The target was a methionine–tRNA ligase from the Patescibacteria group, possibly just one domain of it: MVTHDDFKKIEIRVGEILSAERLEGSEKLLKLSVDLGEERPRQVIAGIAPFFLDPFVLVGKRCAFAANLEPRQILGEISEAMILAAASKQSLSLLEVGSAIPSGMLIR

The starting binder was a nanobody of 122 residues: QVQLQESGGGLVQAGDSLRLSCTTSGSIFSIFTRGWFRQAPGEEREFGASILGDGSADYADSVKGRFTISRDNAKNTVYLQMNSLKAEDTAVYYCAAAVTLKESPDEVRSYWGQGTQVTVSS

The predicted pose of the binder on its target:
Amino acid sequence: MVTHDDFKKIEIRVGEILSAERLEGSEKLLKLSVDLGEERPRQVIAGIAPFFLDPFVLVGKRCAFAANLEPRQILGEISEAMILAAASKQSLSLLEVGSAIPSGMLIR
Amino acid sequence: QVQLQESGGGLVQAGDSLRLSCTTSGSIFSIFTRGWFRQAPGEEREFGASILGDGSADYADSVKGRFTISRDNAKNTVYLQMNSLKAEDTAVYYCAAAVTLKESPDEVRSYWGQGTQVTVSS
Repeated sequence: MVTHDDFKKIEIRVGEILSAERLEGSEKLLKLSVDLGEERPRQVIAGIAPFFLDPFVLVGKRCAFAANLEPRQILGEISEAMILAAASKQSLSLLEVGSAIPSGMLIR
Repeated sequence: QVQLQESGGGLVQAGDSLRLSCTTSGSIFSIFTRGWFRQAPGEEREFGASILGDGSADYADSVKGRFTISRDNAKNTVYLQMNSLKAEDTAVYYCAAAVTLKESPDEVRSYWGQGTQVTVSS
């Protein structure tokens, strides 16, 4: 069981997807550039490619990201955050945030 | 394997409507998304529309408001309703799908149909 104090250790923040493309060598992964309210965008590698025949439809979406995970190397690329989604065999729902909420805002 | 078969293309006049169909067959385990791309002579293939298994859809800006993608999961068919057609919509329309096969349910693969010609005369 996870305590409330343990849960607070995770920083979930609003990010805007600035670009999205398929990761070379993978049918499952997208490479995203994400504005998390910092000086530079972060790169995010996400396993959502099968749901987006054209990843460009993601550009401009404002979504929830786990922002304080250790970076991971995936197929030679560094992933610096994790996009949050609910998925099944038939659907994917990104956790999107309304337009009034600035990039980088903490979600609690 | 998986086959995608398009139908419904043809010659129409500007302002007309046309409905394309794409039937998916084969040893499919999961269907992630299906959709339509198009390619005019001398152009790169362009995204048109896509639909998930739950019916949620995405559209290219160039067709939003005029084209509607839908599906009939019982028939393994997706449709593209194209209204207010313009000469600029003249292209070969390709159905596409991202699926996994029953023999390899963890391996996502993309499949394309042979294409159907849509010609819009002015």

The site centred on the target's Pro50, Phe51, Leu53 and Val57, a hydrophobic patch flanked by a loop carrying Glu27 and Lys28 and by the segment from Lys89 to Leu92. The nanobody met it with all three CDRs and with its framework residues Phe37 and Phe47. Residues are numbered sequentially along each chain, not by an antibody scheme. All structures and binding changes here were computed predictions, and none was measured. Each step was made on the best design so far, called the parent sequence, and compared with it.

In the first step, the L52F swap in CDR2 was predicted to decrease affinity sharply. The binder's Leu52 had rested against the target's Phe51, and with phenylalanine there the nanobody could not be placed reliably. The larger, rigid ring may not have fitted, despite being hydrophobic.

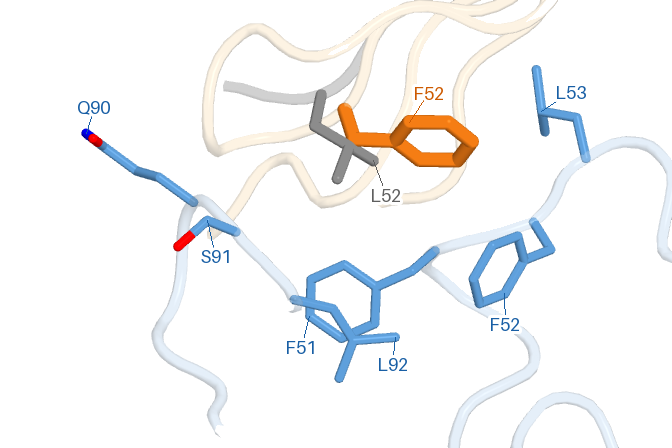
L52F laid onto the earlier design's pose, with the old side chain gray, the new one orange and target residues, including Phe51 and Leu92, blue. Only one of the repeated predictions is pictured each time, with dashes for its possible hydrogen bonds; a bond that most other predictions lack is treated as absent in the text.

The variant combining F32R and G35E in CDR1 with D58Y in CDR2 was modelled as a far weaker binder than the parent sequence. Phe32 had covered the target's Pro50 and Phe51, Gly35 had grazed its Leu53, and Asp58 had lain against its Val57. No dependable complex emerged. New charges beside a hydrophobic patch were a plausible cause, but no single swap could be blamed.

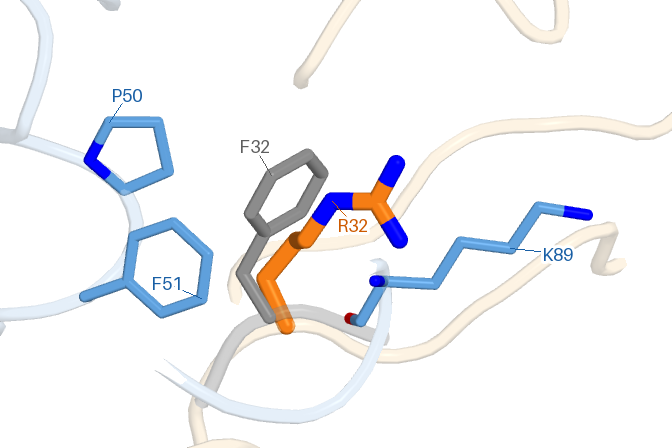
F32R laid onto the earlier design's pose, with target Pro50, Phe51 and Lys89.

The computed verdict on L52S was a probable large loss in affinity. The binding mode became uncertain, perhaps because a small, polar serine could not replace leucine against the target's Phe51. Together with L52F, this suggested that the position needed a nonpolar side chain of moderate size.

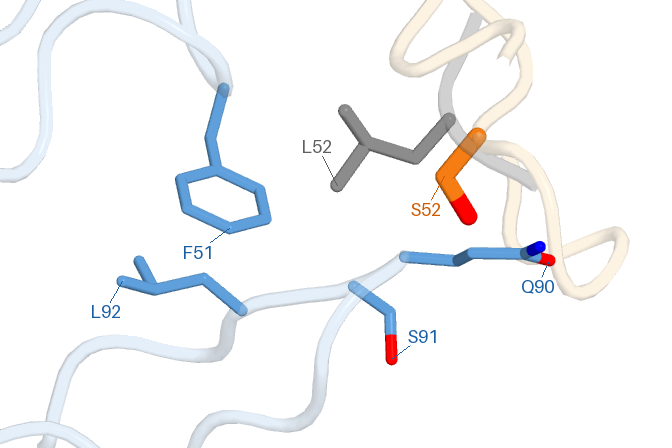
L52S with target Phe51, Gln90, Ser91 and Leu92.

The predicted consequence of I31W, in CDR1, was greatly weakened binding. Ile31 had only brushed the target's Lys89 and Gln90, so its contacts did not explain why the tryptophan variant found no convincing fit.

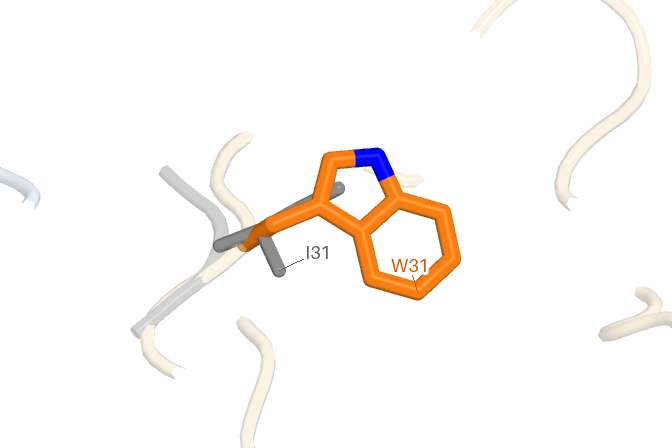
I31W, with no target residue close enough to be drawn.

In the computational screen, S30I was predicted to strengthen binding. Ser30, in CDR1, had made no steady contact, whereas isoleucine leaned on the target's Lys89. Lysine has a long hydrocarbon stem beneath its charge, which probably offered a surface for the nonpolar side chain. S30I was carried forward into the parent sequence.

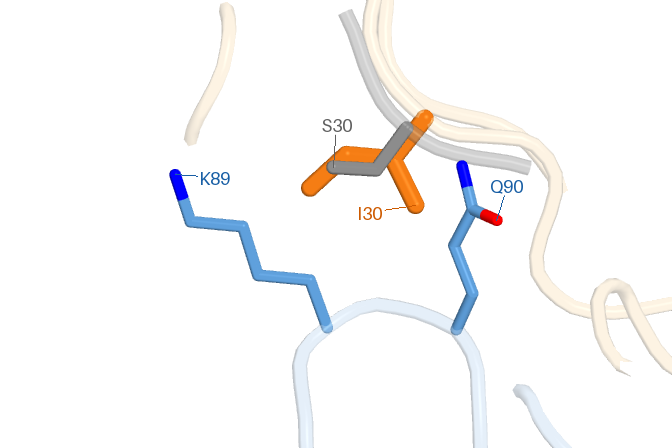
S30I with target Lys89 and Gln90.

S110V, in CDR3, seemed to leave predicted affinity intact. Ser110 had formed a hydrogen bond with the target's Glu27, while valine, lacking a hydroxyl, only skimmed that residue and the target's Leu53. The bond apparently contributed little. With no gain, the swap was not kept.

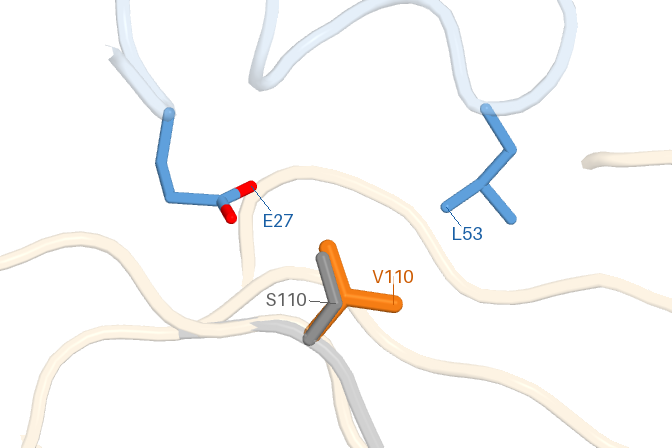
S110V with target Glu27 and Leu53.

Within the binder's CDR1, the R34F swap greatly decreased computed affinity. Arg34 had made only glancing contact with the target's Leu53, yet the variant had no well-defined position on the target. So slight a contact could not account for the loss, although arginine may have helped to support the nanobody's own structure.

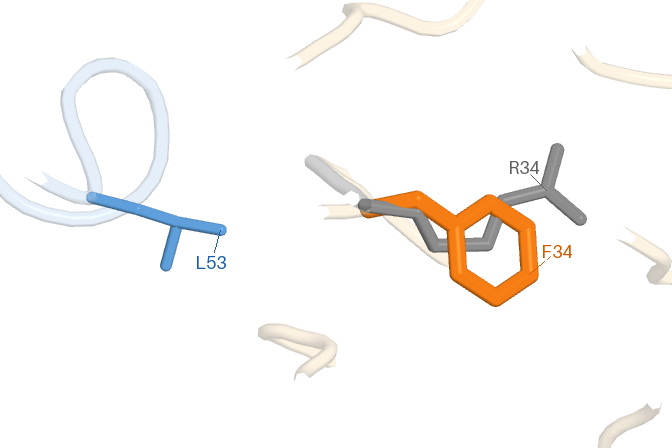
R34F with target Leu53.

The T33N variant was expected to be a much weaker binder than the parent sequence. Thr33, in CDR1, had hydrogen-bonded to the backbone of the target's Pro50 while touching its Leu53. Asparagine can also form hydrogen bonds, but it gave no reliable complex, possibly because its longer amide side chain did not suit a position so close to the target backbone.

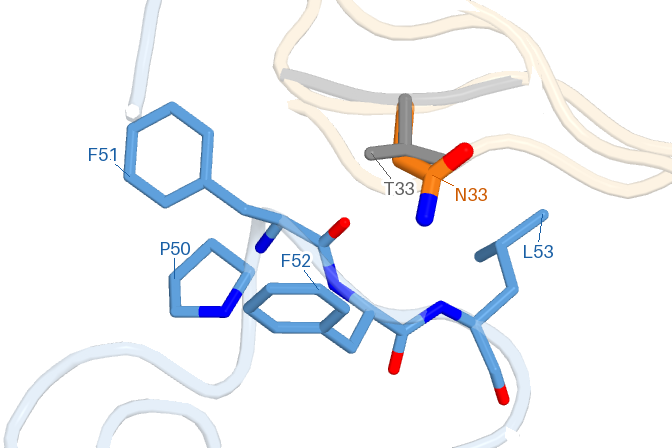
T33N laid onto the earlier design's pose, with target Pro50, Phe51, Phe52 and Leu53.

For S50M, the prediction pointed to a large loss in affinity. The small Ser50 of CDR2 had sat against the target's Leu53, and with methionine the nanobody's placement became doubtful. A hydrophobic neighbour can invite a hydrophobic replacement, but here there was probably no room for a long one.

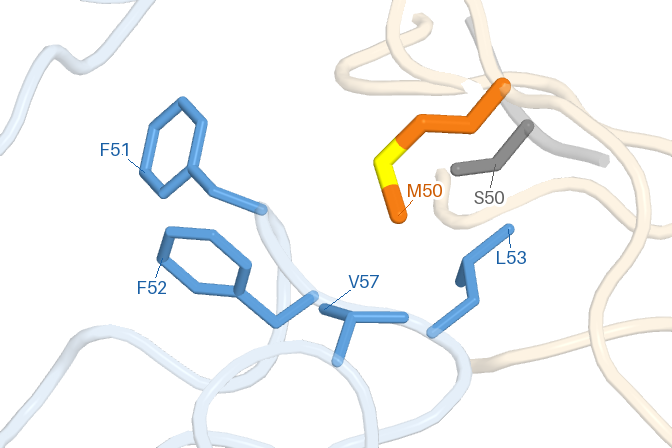
S50M with target Phe51, Phe52, Leu53 and Val57.

The modelled consequence of making L52I, D54N and K102P together was strengthened binding. In CDR2, Ile52 kept the contact with the target's Phe51 and also reached its Leu92, consistent with a preference for a medium aliphatic side chain. Asn54 stayed against the target's Ser91, with a backbone hydrogen bond replacing the one Asp54 had made. Position 102, in CDR3, had no lasting contact before or after.

Elsewhere, the binder's Ala98 lost touch with the target's Pro50, and the binder's Ser110 lost its bond to the target's Glu27. Wider hydrophobic contact at Ile52 may have helped, but no variant isolated it. All three swaps entered the parent sequence.

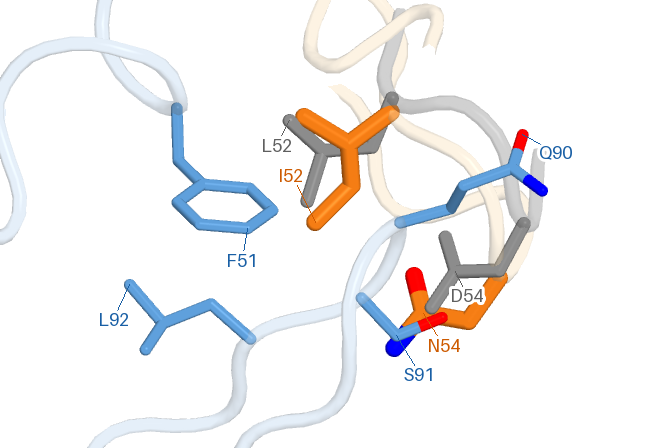
L52I and D54N with target Phe51, Gln90, Ser91 and Leu92.

When screened, T33L was predicted to weaken binding severely. In this parent sequence, Thr33 hydrogen-bonded to the target backbone at Pro50 and Phe51 and touched the target's Leu53. Leucine removed the hydroxyl and added bulk, and no credible arrangement remained. Its resemblance in size to asparagine suggested that crowding mattered in both cases.

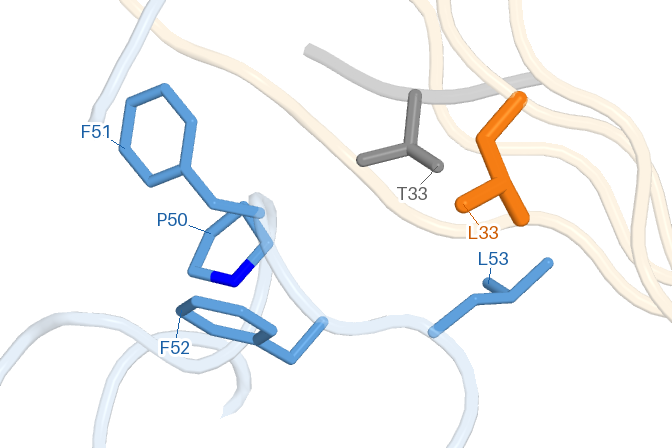
T33L with target Pro50, Phe51, Phe52 and Leu53.

G53E, in CDR2, appeared to leave modelled affinity about where it was. Gly53 had shared a backbone-to-backbone hydrogen bond with the target's Gln90, whereas glutamate simply lay against that residue. The binder's Asn54 lost its bond to the target's Ser91, while the binder's Thr33 gained contact with the target's Phe51. Added packing may have offset the lost bonds, and the swap was set aside.

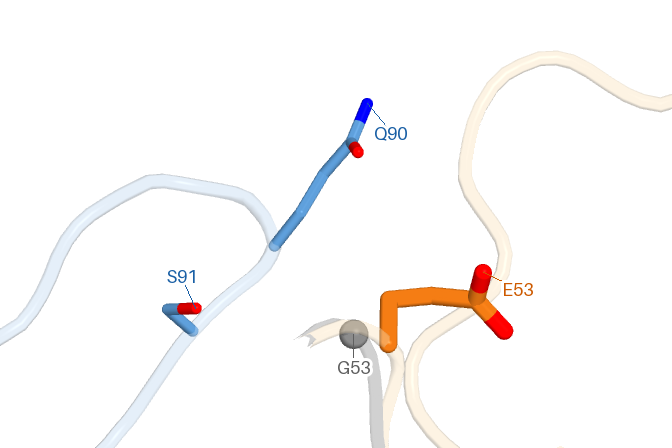
G53E with target Gln90 and Ser91.

Within the binder, the G53Q swap did not appreciably alter predicted affinity. Glutamine touched the target's Gln90 and hydrogen-bonded to it, replacing glycine's backbone pairing. The binder's Thr33 gained packing against the target's Phe51 but lost its bonds to the target backbone, and the binder's Asn54 lost its bond to the target's Ser91. This looked like another even trade, so Gly53 stayed.

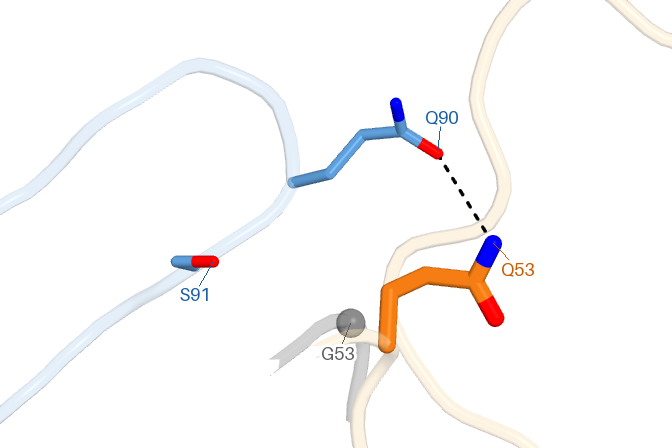
G53Q with target Gln90 and Ser91.

The S50K variant was computed to be a far weaker binder than the parent sequence. Where serine had fitted against the target's Leu53, lysine left the complex unresolved. Burying a charge is costly, but neutral methionine had also fared badly, making length the likelier shared problem.

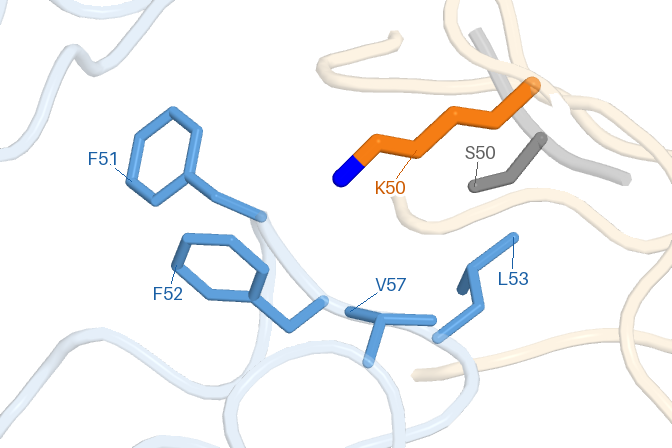
S50K with target Phe51, Phe52, Leu53 and Val57.

The prediction for F32Y was that it probably made no real difference to affinity. Tyrosine covered the target's Pro50 and Phe51 as phenylalanine had, and the binder's Ile52 picked up contact with the target's Ser91. The ring seemed to do the work, with the hydroxyl merely tolerated. Phe32 was retained.

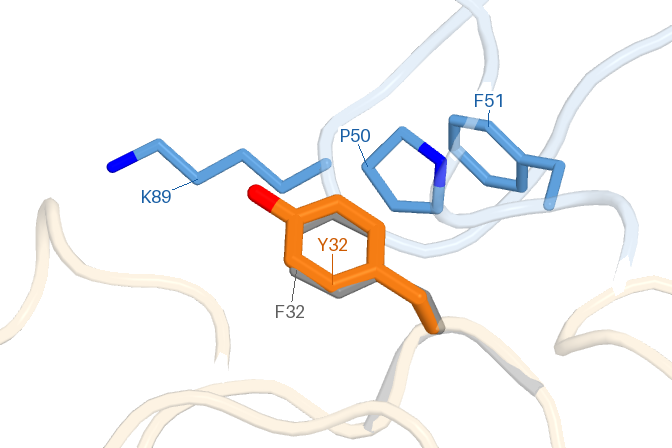
F32Y with target Pro50, Phe51 and Lys89.

The expected consequence of T33S was stronger binding. Serine kept the hydrogen bond to the backbone of the target's Pro50 and the contact with its Leu53, and it packed against the target's Phe51 instead of bonding to that backbone. The binder's Ile52 and Ala98 also gained contact with the target's Ser91 and Pro50, respectively. Keeping the hydroxyl while shedding a methyl group may have let the surfaces settle together, which fitted the losses with the larger asparagine and leucine. T33S joined the parent sequence.

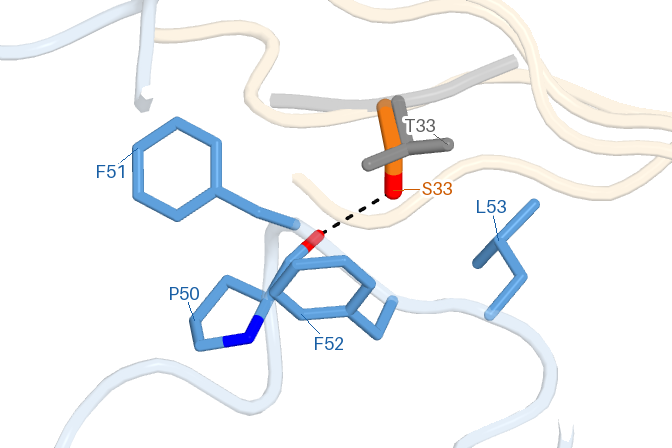
T33S with target Pro50, Phe51, Phe52 and Leu53.

In the screen, G35W in CDR1 together with A98L and D106Q in CDR3 was predicted to weaken binding greatly. Unlike the glycine it replaced, Trp35 spread across the target's Phe52, Leu53, Asp54 and Val57, but the nanobody shifted. Leu98 met the target's Leu53 instead of Pro50, and Gln106 only grazed the target's Glu27 and Lys28, losing Asp106's backbone hydrogen bond to the latter.

The binder's Ser33 also lost its hold on the target's Pro50 and Leu53, and framework Phe47 parted from the target's Asp54. Added bulk probably made new contacts at the expense of better ones, though the swaps could not be judged separately. None was kept.

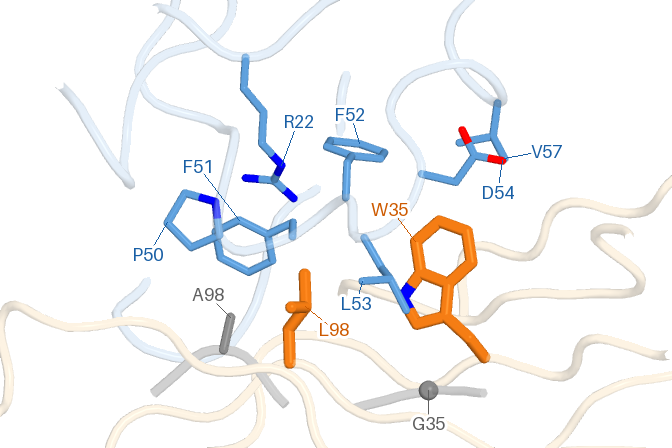
A98L and G35W with target residues including Pro50, Phe52, Leu53, Asp54 and Val57.

The best design overall carried S30I, T33S, L52I, D54N and K102P, and it was predicted to bind far better than the starting nanobody: QVQLQESGGGLVQAGDSLRLSCTTSGSIFIIFSRGWFRQAPGEEREFGASIIGNGSADYADSVKGRFTISRDNAKNTVYLQMNSLKAEDTAVYYCAAAVTLPESPDEVRSYWGQGTQVTVSS

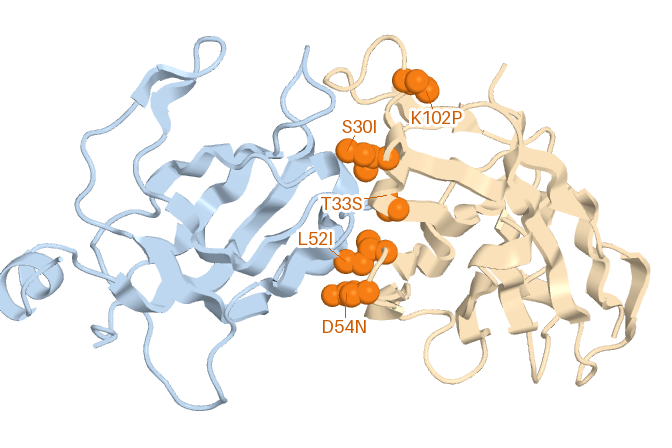
The whole final complex, with the target pale blue, the binder pale orange and the side chains that differ from the start as orange spheres.

For this target, the predictions favored a close fit around its Pro50, Phe51 and Leu53. On the binder, that meant an aromatic ring at position 32, a small hydroxyl-bearing residue at 33, preferably serine, and a small residue at 50. A medium aliphatic side chain suited 52, and isoleucine at 30 extended the interface to the target's Lys89. Around this core, the binder's Phe37, Phe47 and Asp58 lay against the target's Leu53 to Val57 stretch, its Gly53 and Asn54 bonded to the target's Gln90 and Ser91, and its Ala98, Asp106 and Val108 covered the target's Pro50, Glu27 and Lys28.

The swaps tried at binder positions 53 and 110 were tolerated without benefit. The predictions argued against larger side chains at 33 and 50, phenylalanine or serine at 52, and the aromatic replacements tried at 31 and 34. Less certainly, since the evidence came from combined swaps, they also disfavored adding charge or bulk beside the central hydrophobic patch.